Engineer: A phenylalanine sits among the strands of our target, the chaperone NapD from Thalassobaculum, and the binder is a nanobody.

The target sequence is MSAECHIASLLIQCRPTALEALAATIGAEPGVEVPITDPTGTLIAMLESPDQGTIADLAHRFTGLAGVLSCNLVFHGIDGEAGQPDPTALAGNGKAEGVDDERA

The starting nanobody is DVQLVESGGGLVQAGGSLGLSCAASGTISNIINMGWYRQAPGKQREMVATSISPDNLTYADSAKGRFTISRDNAKNTVYLQMNSLKPEDTAVYYCNYIDRIRRRRFAIYWGQGTQVTVSS

Folding the sequences together gives this model.
């Protein structure tokens, strides 16, 4: 049985001119990915930690970064699918149906 | 597959009102944000209003007090009521959905845009 992992997603609105710097800064945090950015000043950060307090601390810190207009938690869950990779890591099976999601 | 369709745009005199709507075709189950953006000629696209939930709304300063975003979750439809329109509100208005497809995968969908023209 794998250790439980808290997964959270933050929807971050920012000044468009700050988008690149913010994506780099936020994505550099351990346990944080930025899978999506949009040129209009939207990015999504994914946070993983065995410690839910760390998720809250990171969300608070990100809210204070220069150029951030808002930062909202839009998903929080416990990763119970140990060993099951992201479907994009399995791209090439052809089943993604609707595969538009996979864009691969 | 998800497609967004805006409607309600058109020509209106300054001081007038318009209601925009945006409906999704296809299955939507994990929407984490619905919003409205606009783009005037020669300018970058800017946020007008967004809704993470019926109780969590954000407005641009230019829209506060004049525009109201609302959503009908049963129909996966988002609305923008625009009152006291000004010529500077002239733009193409786009709806935007952010969908969480899976725990680690997201998609951003844009509508085709609807033109709003406010004459003086």

Analyst: All structures and effects here come from computational prediction, not measurement. Numbering runs sequentially along each chain, without an antibody scheme. That phenylalanine is the target's Phe75. Mutations always refer to the binder.

Engineer: Does I98L help or hurt binding?

Analyst: It is predicted to hurt. Ile98 in CDR3 rests against the target's Leu11, but the leucine design has no reliable pose. Both residues are hydrophobic, so isoleucine's shape may matter. The start remains the working design.

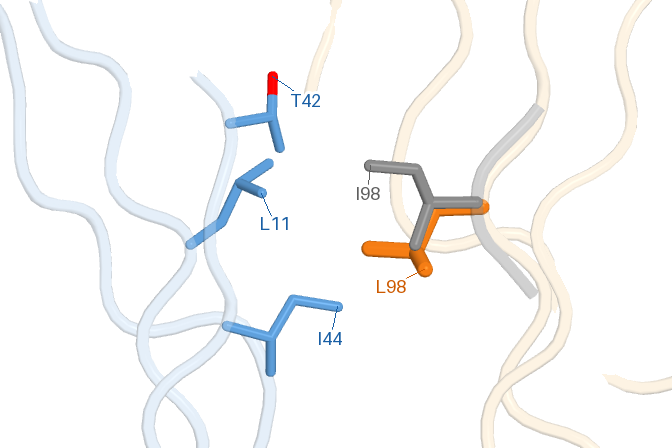
I98L overlaid on the earlier pose near Leu11, with the old side chain gray, the new one orange and target residues blue. Here and below, any dashes link polar atoms that lie close in one sampled model; the description keeps to bonds found in a majority of the models.

Engineer: How would R104H, R105Y and Y109F change the interaction?

Analyst: They likely wouldn't, so they aren't kept. In CDR3, His104 loses arginine's salt bridge to the target's Glu48, but keeps Met46 and adds Ile7 and Phe75. Tyr105 and Phe109 settle against the target's Thr88 and Gly94. New packing may offset the lost charge pair.

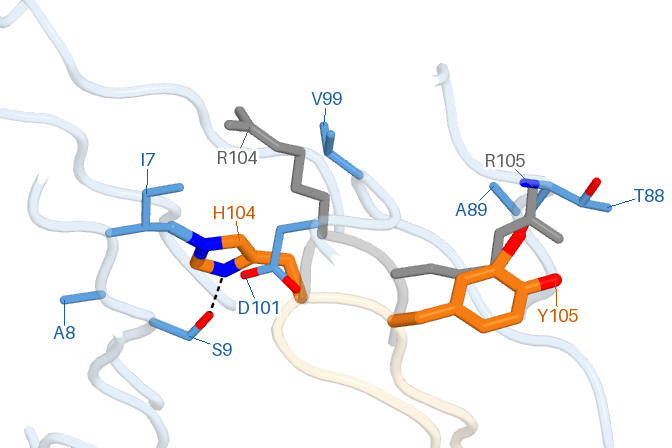
R104H and R105Y, with the target's Ile7, Ser9 and Thr88.

Engineer: Do I32E, N56T and I98F weaken binding?

Analyst: Yes, in the prediction, and the pose becomes uncertain. Glutamate brings charge where CDR1's Ile32 meets the target's hydrophobic Val74. Threonine replaces CDR2's Asn56, which hydrogen-bonds to the target's Asn72, and phenylalanine adds bulk by Leu11. Any could be responsible, and all are dropped.

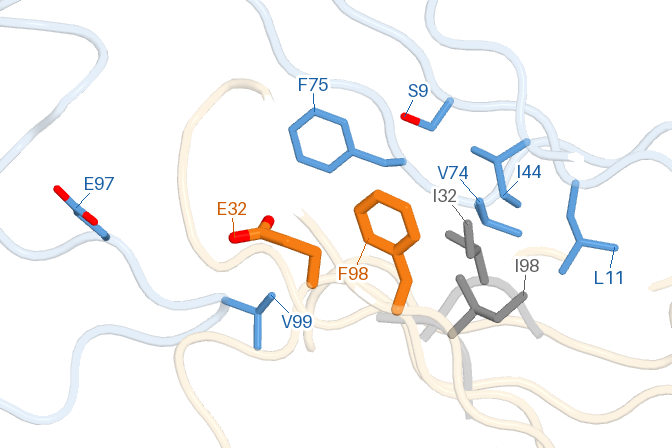
I98F and I32E, with the target's Leu11, Ile44 and Val74.

Engineer: After I52V and R103V, does the nanobody bind more or less avidly?

Analyst: More avidly, the model suggests, and this becomes the working design. In CDR2, Val52 keeps the target's Asn72 but releases Leu11 and Val74. In CDR3, Val103 keeps Phe75 while giving up Ile7 and a salt bridge to Asp79. Lost contacts don't explain a gain, though smaller side chains may suit the shifted pose.

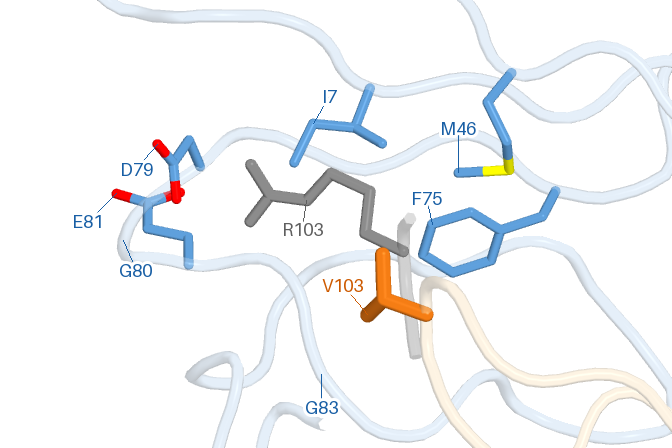
R103V, with the target's Ile7, Phe75 and Asp79.

Engineer: How does the V52L design compare with the working design?

Analyst: It is predicted to bind more weakly. Leucine touches the target's Asn72 just as valine does, but the pose moves. Perhaps a compact residue that branches near the backbone fits better here. Val52 stays.

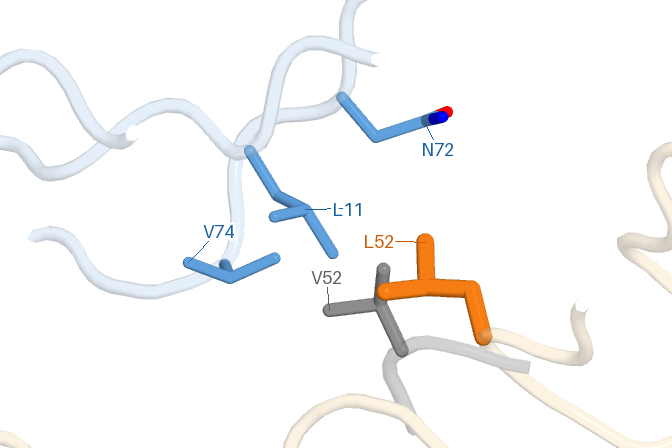
V52L, with the target's Leu11, Asn72 and Val74.

Engineer: Does I28L cost us anything?

Analyst: No, it gains predicted binding and joins the working design. Neither residue at this CDR1 position makes a lasting target contact, so any effect is presumably indirect, perhaps through loop shape.

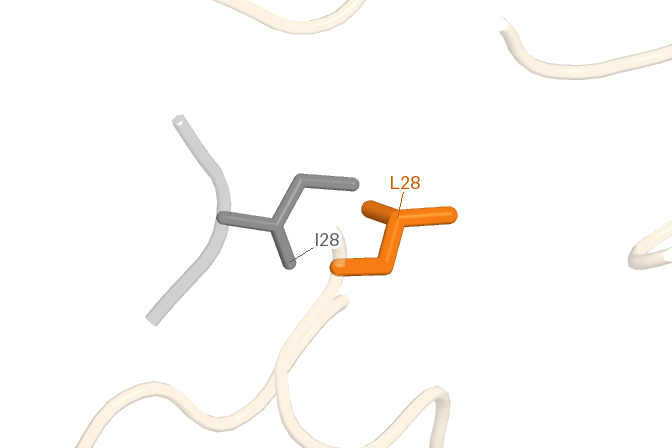
I28L, with no target residue near enough to draw.

Engineer: Do V103R and R104G help or hurt?

Analyst: They hurt badly in the prediction, leaving no dependable pose, and are discarded. Val103 lies against the target's Phe75, while Arg104 pairs with its Glu33 and Glu48. The starting design accommodates Arg103, so I suspect the glycine, which removes those salt bridges and may loosen CDR3, but it isn't isolated.

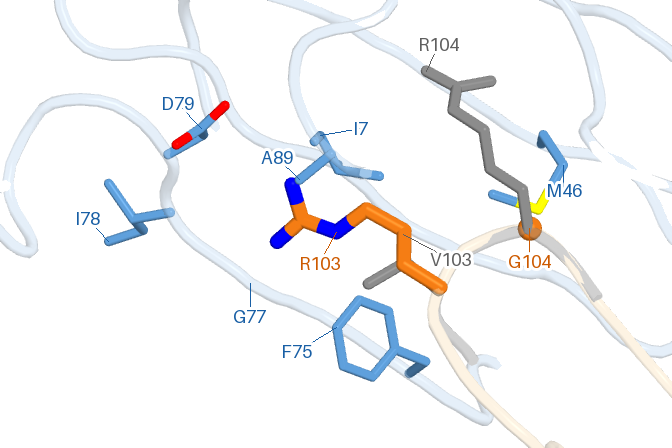
R104G and V103R overlaid on the earlier pose, with the target's Met46, Phe75 and Asp79.

Engineer: What would I101Y, R102P and R105I do to the interaction?

Analyst: They would be expected to weaken it, so we leave them out. These CDR3 positions hardly engage the target beforehand. Afterward, Tyr101 still has no steady partner, and Pro102 and Ile105 only graze the target's Leu90 and Lys95. Contacts explain little, though proline might constrain the loop unfavorably.

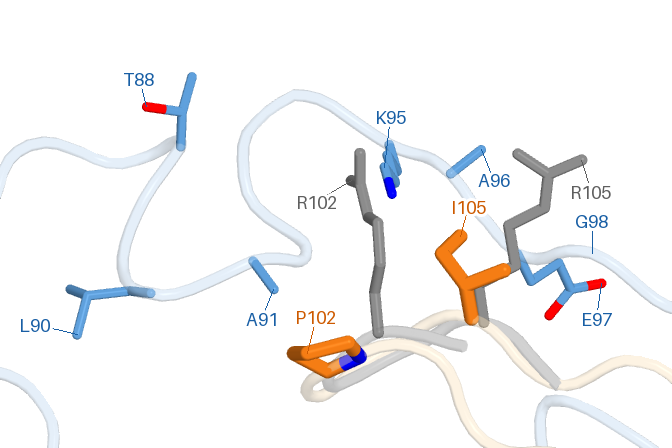
R105I and R102P, with the target's Leu90, Lys95 and Gly98.

Engineer: Does R100M weaken binding?

Analyst: No, predicted binding looks unaffected. Methionine in CDR3 lies against the target's Phe75 as arginine does, suggesting that this contact needs a carbon chain more than a charge. The working design is unchanged.

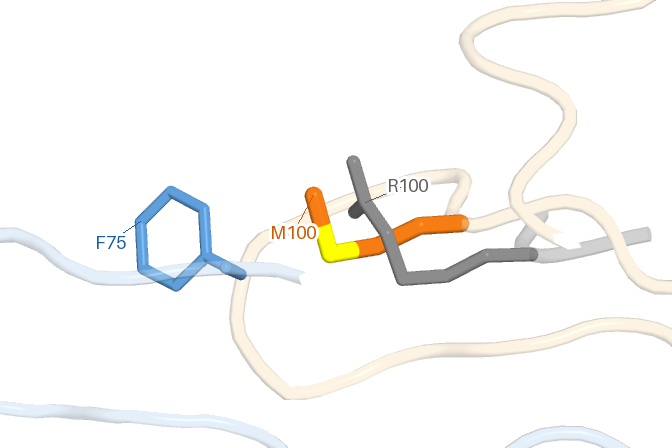
R100M beside the target's Phe75.

Engineer: With T58L, R100M and R105E together, is binding more or less avid?

Analyst: Far more avid, by prediction, and all three are carried forward. In CDR2, Thr58 touches the target's Ser70, whereas Leu58 reaches Gln13 and Leu69, giving it a hydrophobic partner. Met100 stays on Phe75, and Glu105 has no stable contact. The binder's Ile108 regains the target's Ile36, while its Tyr37 loses a hydrogen bond to Gln13. Since R100M alone is neutral, Leu58 is a plausible contributor, but Glu105 or the combination could matter too.

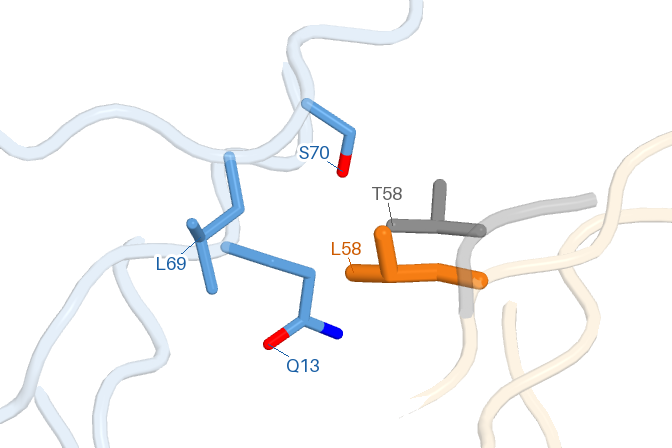
T58L, with the target's Gln13, Leu69 and Ser70.

Engineer: How does a design with N56L, L58I and R104F compare?

Analyst: It is modelled as binding much more weakly and is set aside. Leu56 cannot make the hydrogen bond to the target's Asn72 and meets Asp101 instead. Ile58 retreats from Gln13 and Leu69 to Ser70. Phe104 touches Ile7 and Met46 but cannot pair with Glu48. With CDR2 and CDR3 both disturbed, no single mutation takes the blame.

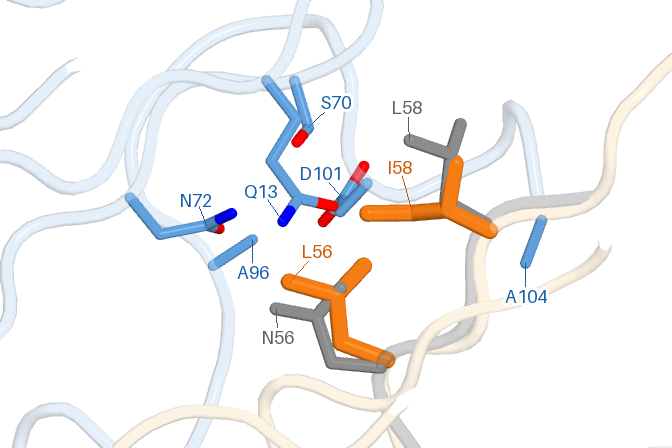
L58I and N56L, with the old binder overlaid on the new pose near the target's Gln13, Ser70 and Asn72.

Engineer: Is there a cost to N56R, L58F and F106M?

Analyst: Yes, a large predicted loss, so none is retained. Arg56 abandons the target's Asn72 and merely brushes Leu90. Phe58 keeps Leu69 but trades Gln13 for Ser70. In CDR3, Met106 holds Ile36 and Ile44 but loses the ring's contacts with Ser9 and Met46. The missing Asn72 hydrogen bond is a recurring suspect, though never tested alone.

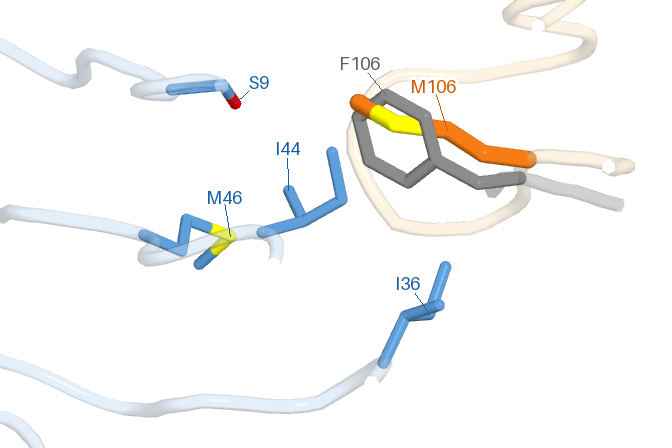
F106M, with the target's Ser9, Ile36, Ile44 and Met46.

Engineer: Does F106I help or hurt?

Analyst: Neither, in the prediction, and we keep Phe106. Isoleucine also holds the target's Ile36 and Ile44 while losing Ser9 and Met46, and the binder's Ile108 slips off Ile36. Covering those target isoleucines with a hydrophobic side chain may be enough, even without a ring.

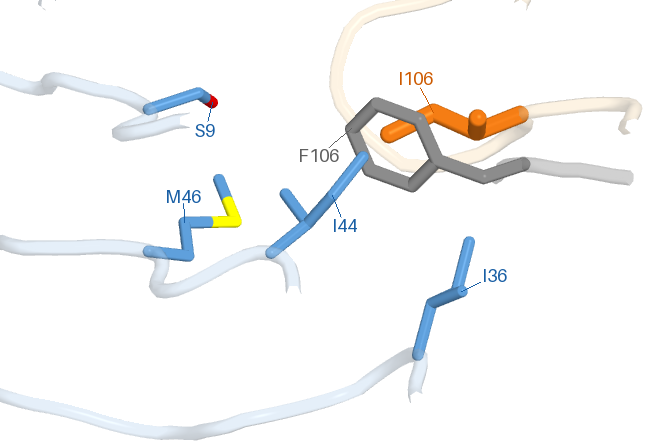
F106I, with the target's Ser9, Ile36, Ile44 and Met46.

Engineer: How would I108R change the interaction?

Analyst: It would weaken it greatly, according to the model. Ile108 in CDR3 sits against the target's Ile36 and Asp38. Arginine forms a salt bridge with Asp38 but leaves Ile36, and the framework's Trp110 comes off the target's Thr40. F106I loses that Ile36 contact without penalty, so the trouble may be a long, charged side chain displacing its neighbors. Ile108 stays.

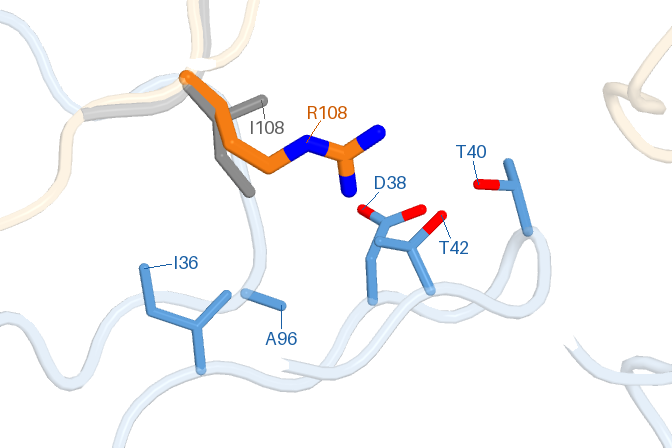
I108R, with the old binder overlaid on the new pose near the target's Ile36, Asp38 and Thr40.

Engineer: Does S29A weaken binding?

Analyst: No, computed binding is about the same. Neither serine nor alanine at this CDR1 position holds on to the target, so the hydroxyl seems dispensable. We stay with Ser29.

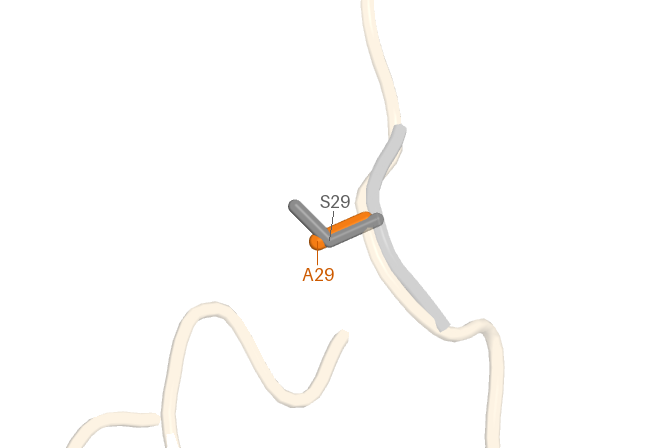
S29A, with the old binder overlaid on the new pose and no target residue close enough to show.

Engineer: After N33T and M100V, does it bind more or less avidly?

Analyst: Much less avidly, the prediction says, and both are dropped. Thr33 in CDR1 keeps asparagine's contact with the target's Leu11, and Val100 adds Val74 to Phase75. The binder's Ile98 and Arg104 also gain contacts, so this doesn't explain the loss. Both new residues branch near the backbone, which might strain their loops.

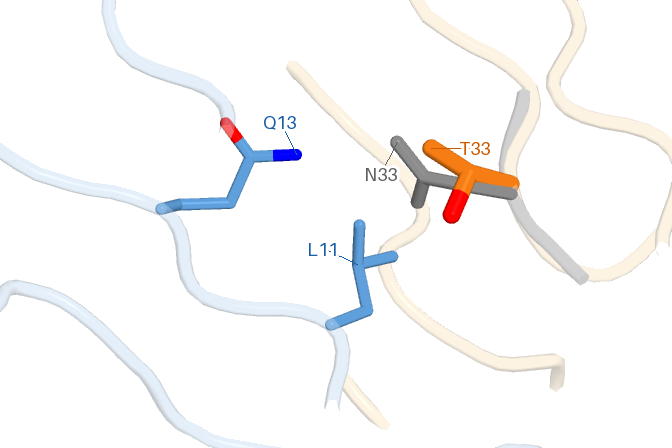
N33T, with the old binder overlaid on the new pose near the target's Leu11 and Gln13.

Engineer: How does the I32F design compare?

Analyst: It is predicted to bind more weakly than the working design. The CDR1 phenylalanine keeps the target's Val74 and adds Leu11, but the pose shifts, perhaps to make room for the ring. Ile32 stays.

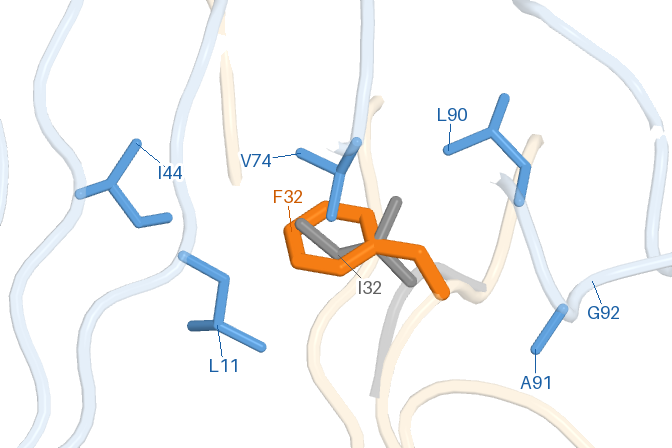
I32F, with the old binder overlaid on the new pose near the target's Leu11 and Val74.

Engineer: Which design is best overall?

Analyst: The one carrying I28L, I52V, T58L, R100M, R103V and R105E. It is predicted to bind far better than the start, with a confidently modelled interface.

Its sequence is DVQLVESGGGLVQAGGSLGLSCAASGTLSNIINMGWYRQAPGKQREMVATSVSPDNLLYADSAKGRFTISRDNAKNTVYLQMNSLKPEDTAVYYCNYIDMIRVREFAIYWGQGTQVTVSS

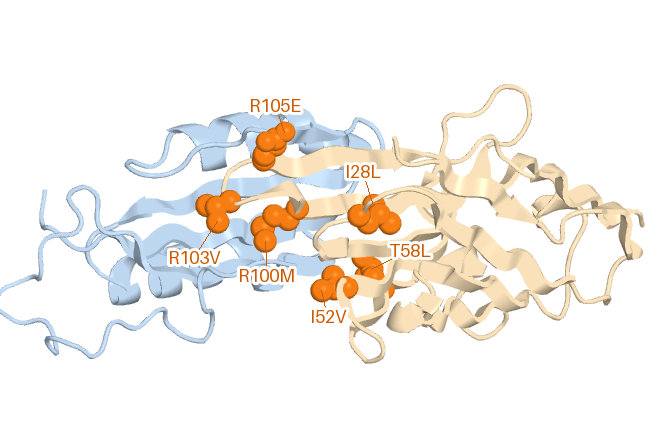
The final complex, with the target pale blue, the binder pale orange and the side chains that differ from the start as orange spheres.

Engineer: What does this target want from a binder?

Analyst: The predictions favor well-fitted hydrophobic side chains across its strands. In CDR3, that means Met100 and Val103 on the target's Phe75, phenylalanine or isoleucine at 106 over its Ile36 and Ile44, and Ile108 beside its Ile36 and Asp38. Elsewhere, the binder's Ile32 covers Val74, compact Val52 meets Asn72, and Leu58 reaches Gln13 and Leu69. Framework residues Tyr37, Arg45 and Trp110 gather around the target's Thr40.

The favored design also keeps polar residues, with Asn33 against the target's Leu11, Asn56 hydrogen-bonded to its Asn72 and Arg104 paired with its Glu48, though their separate contributions are untested. The predictions argue against leucine at binder positions 52 and 98, phenylalanine at 32 and arginine at 108. On this surface, an extra contact or salt bridge does not by itself improve predicted binding.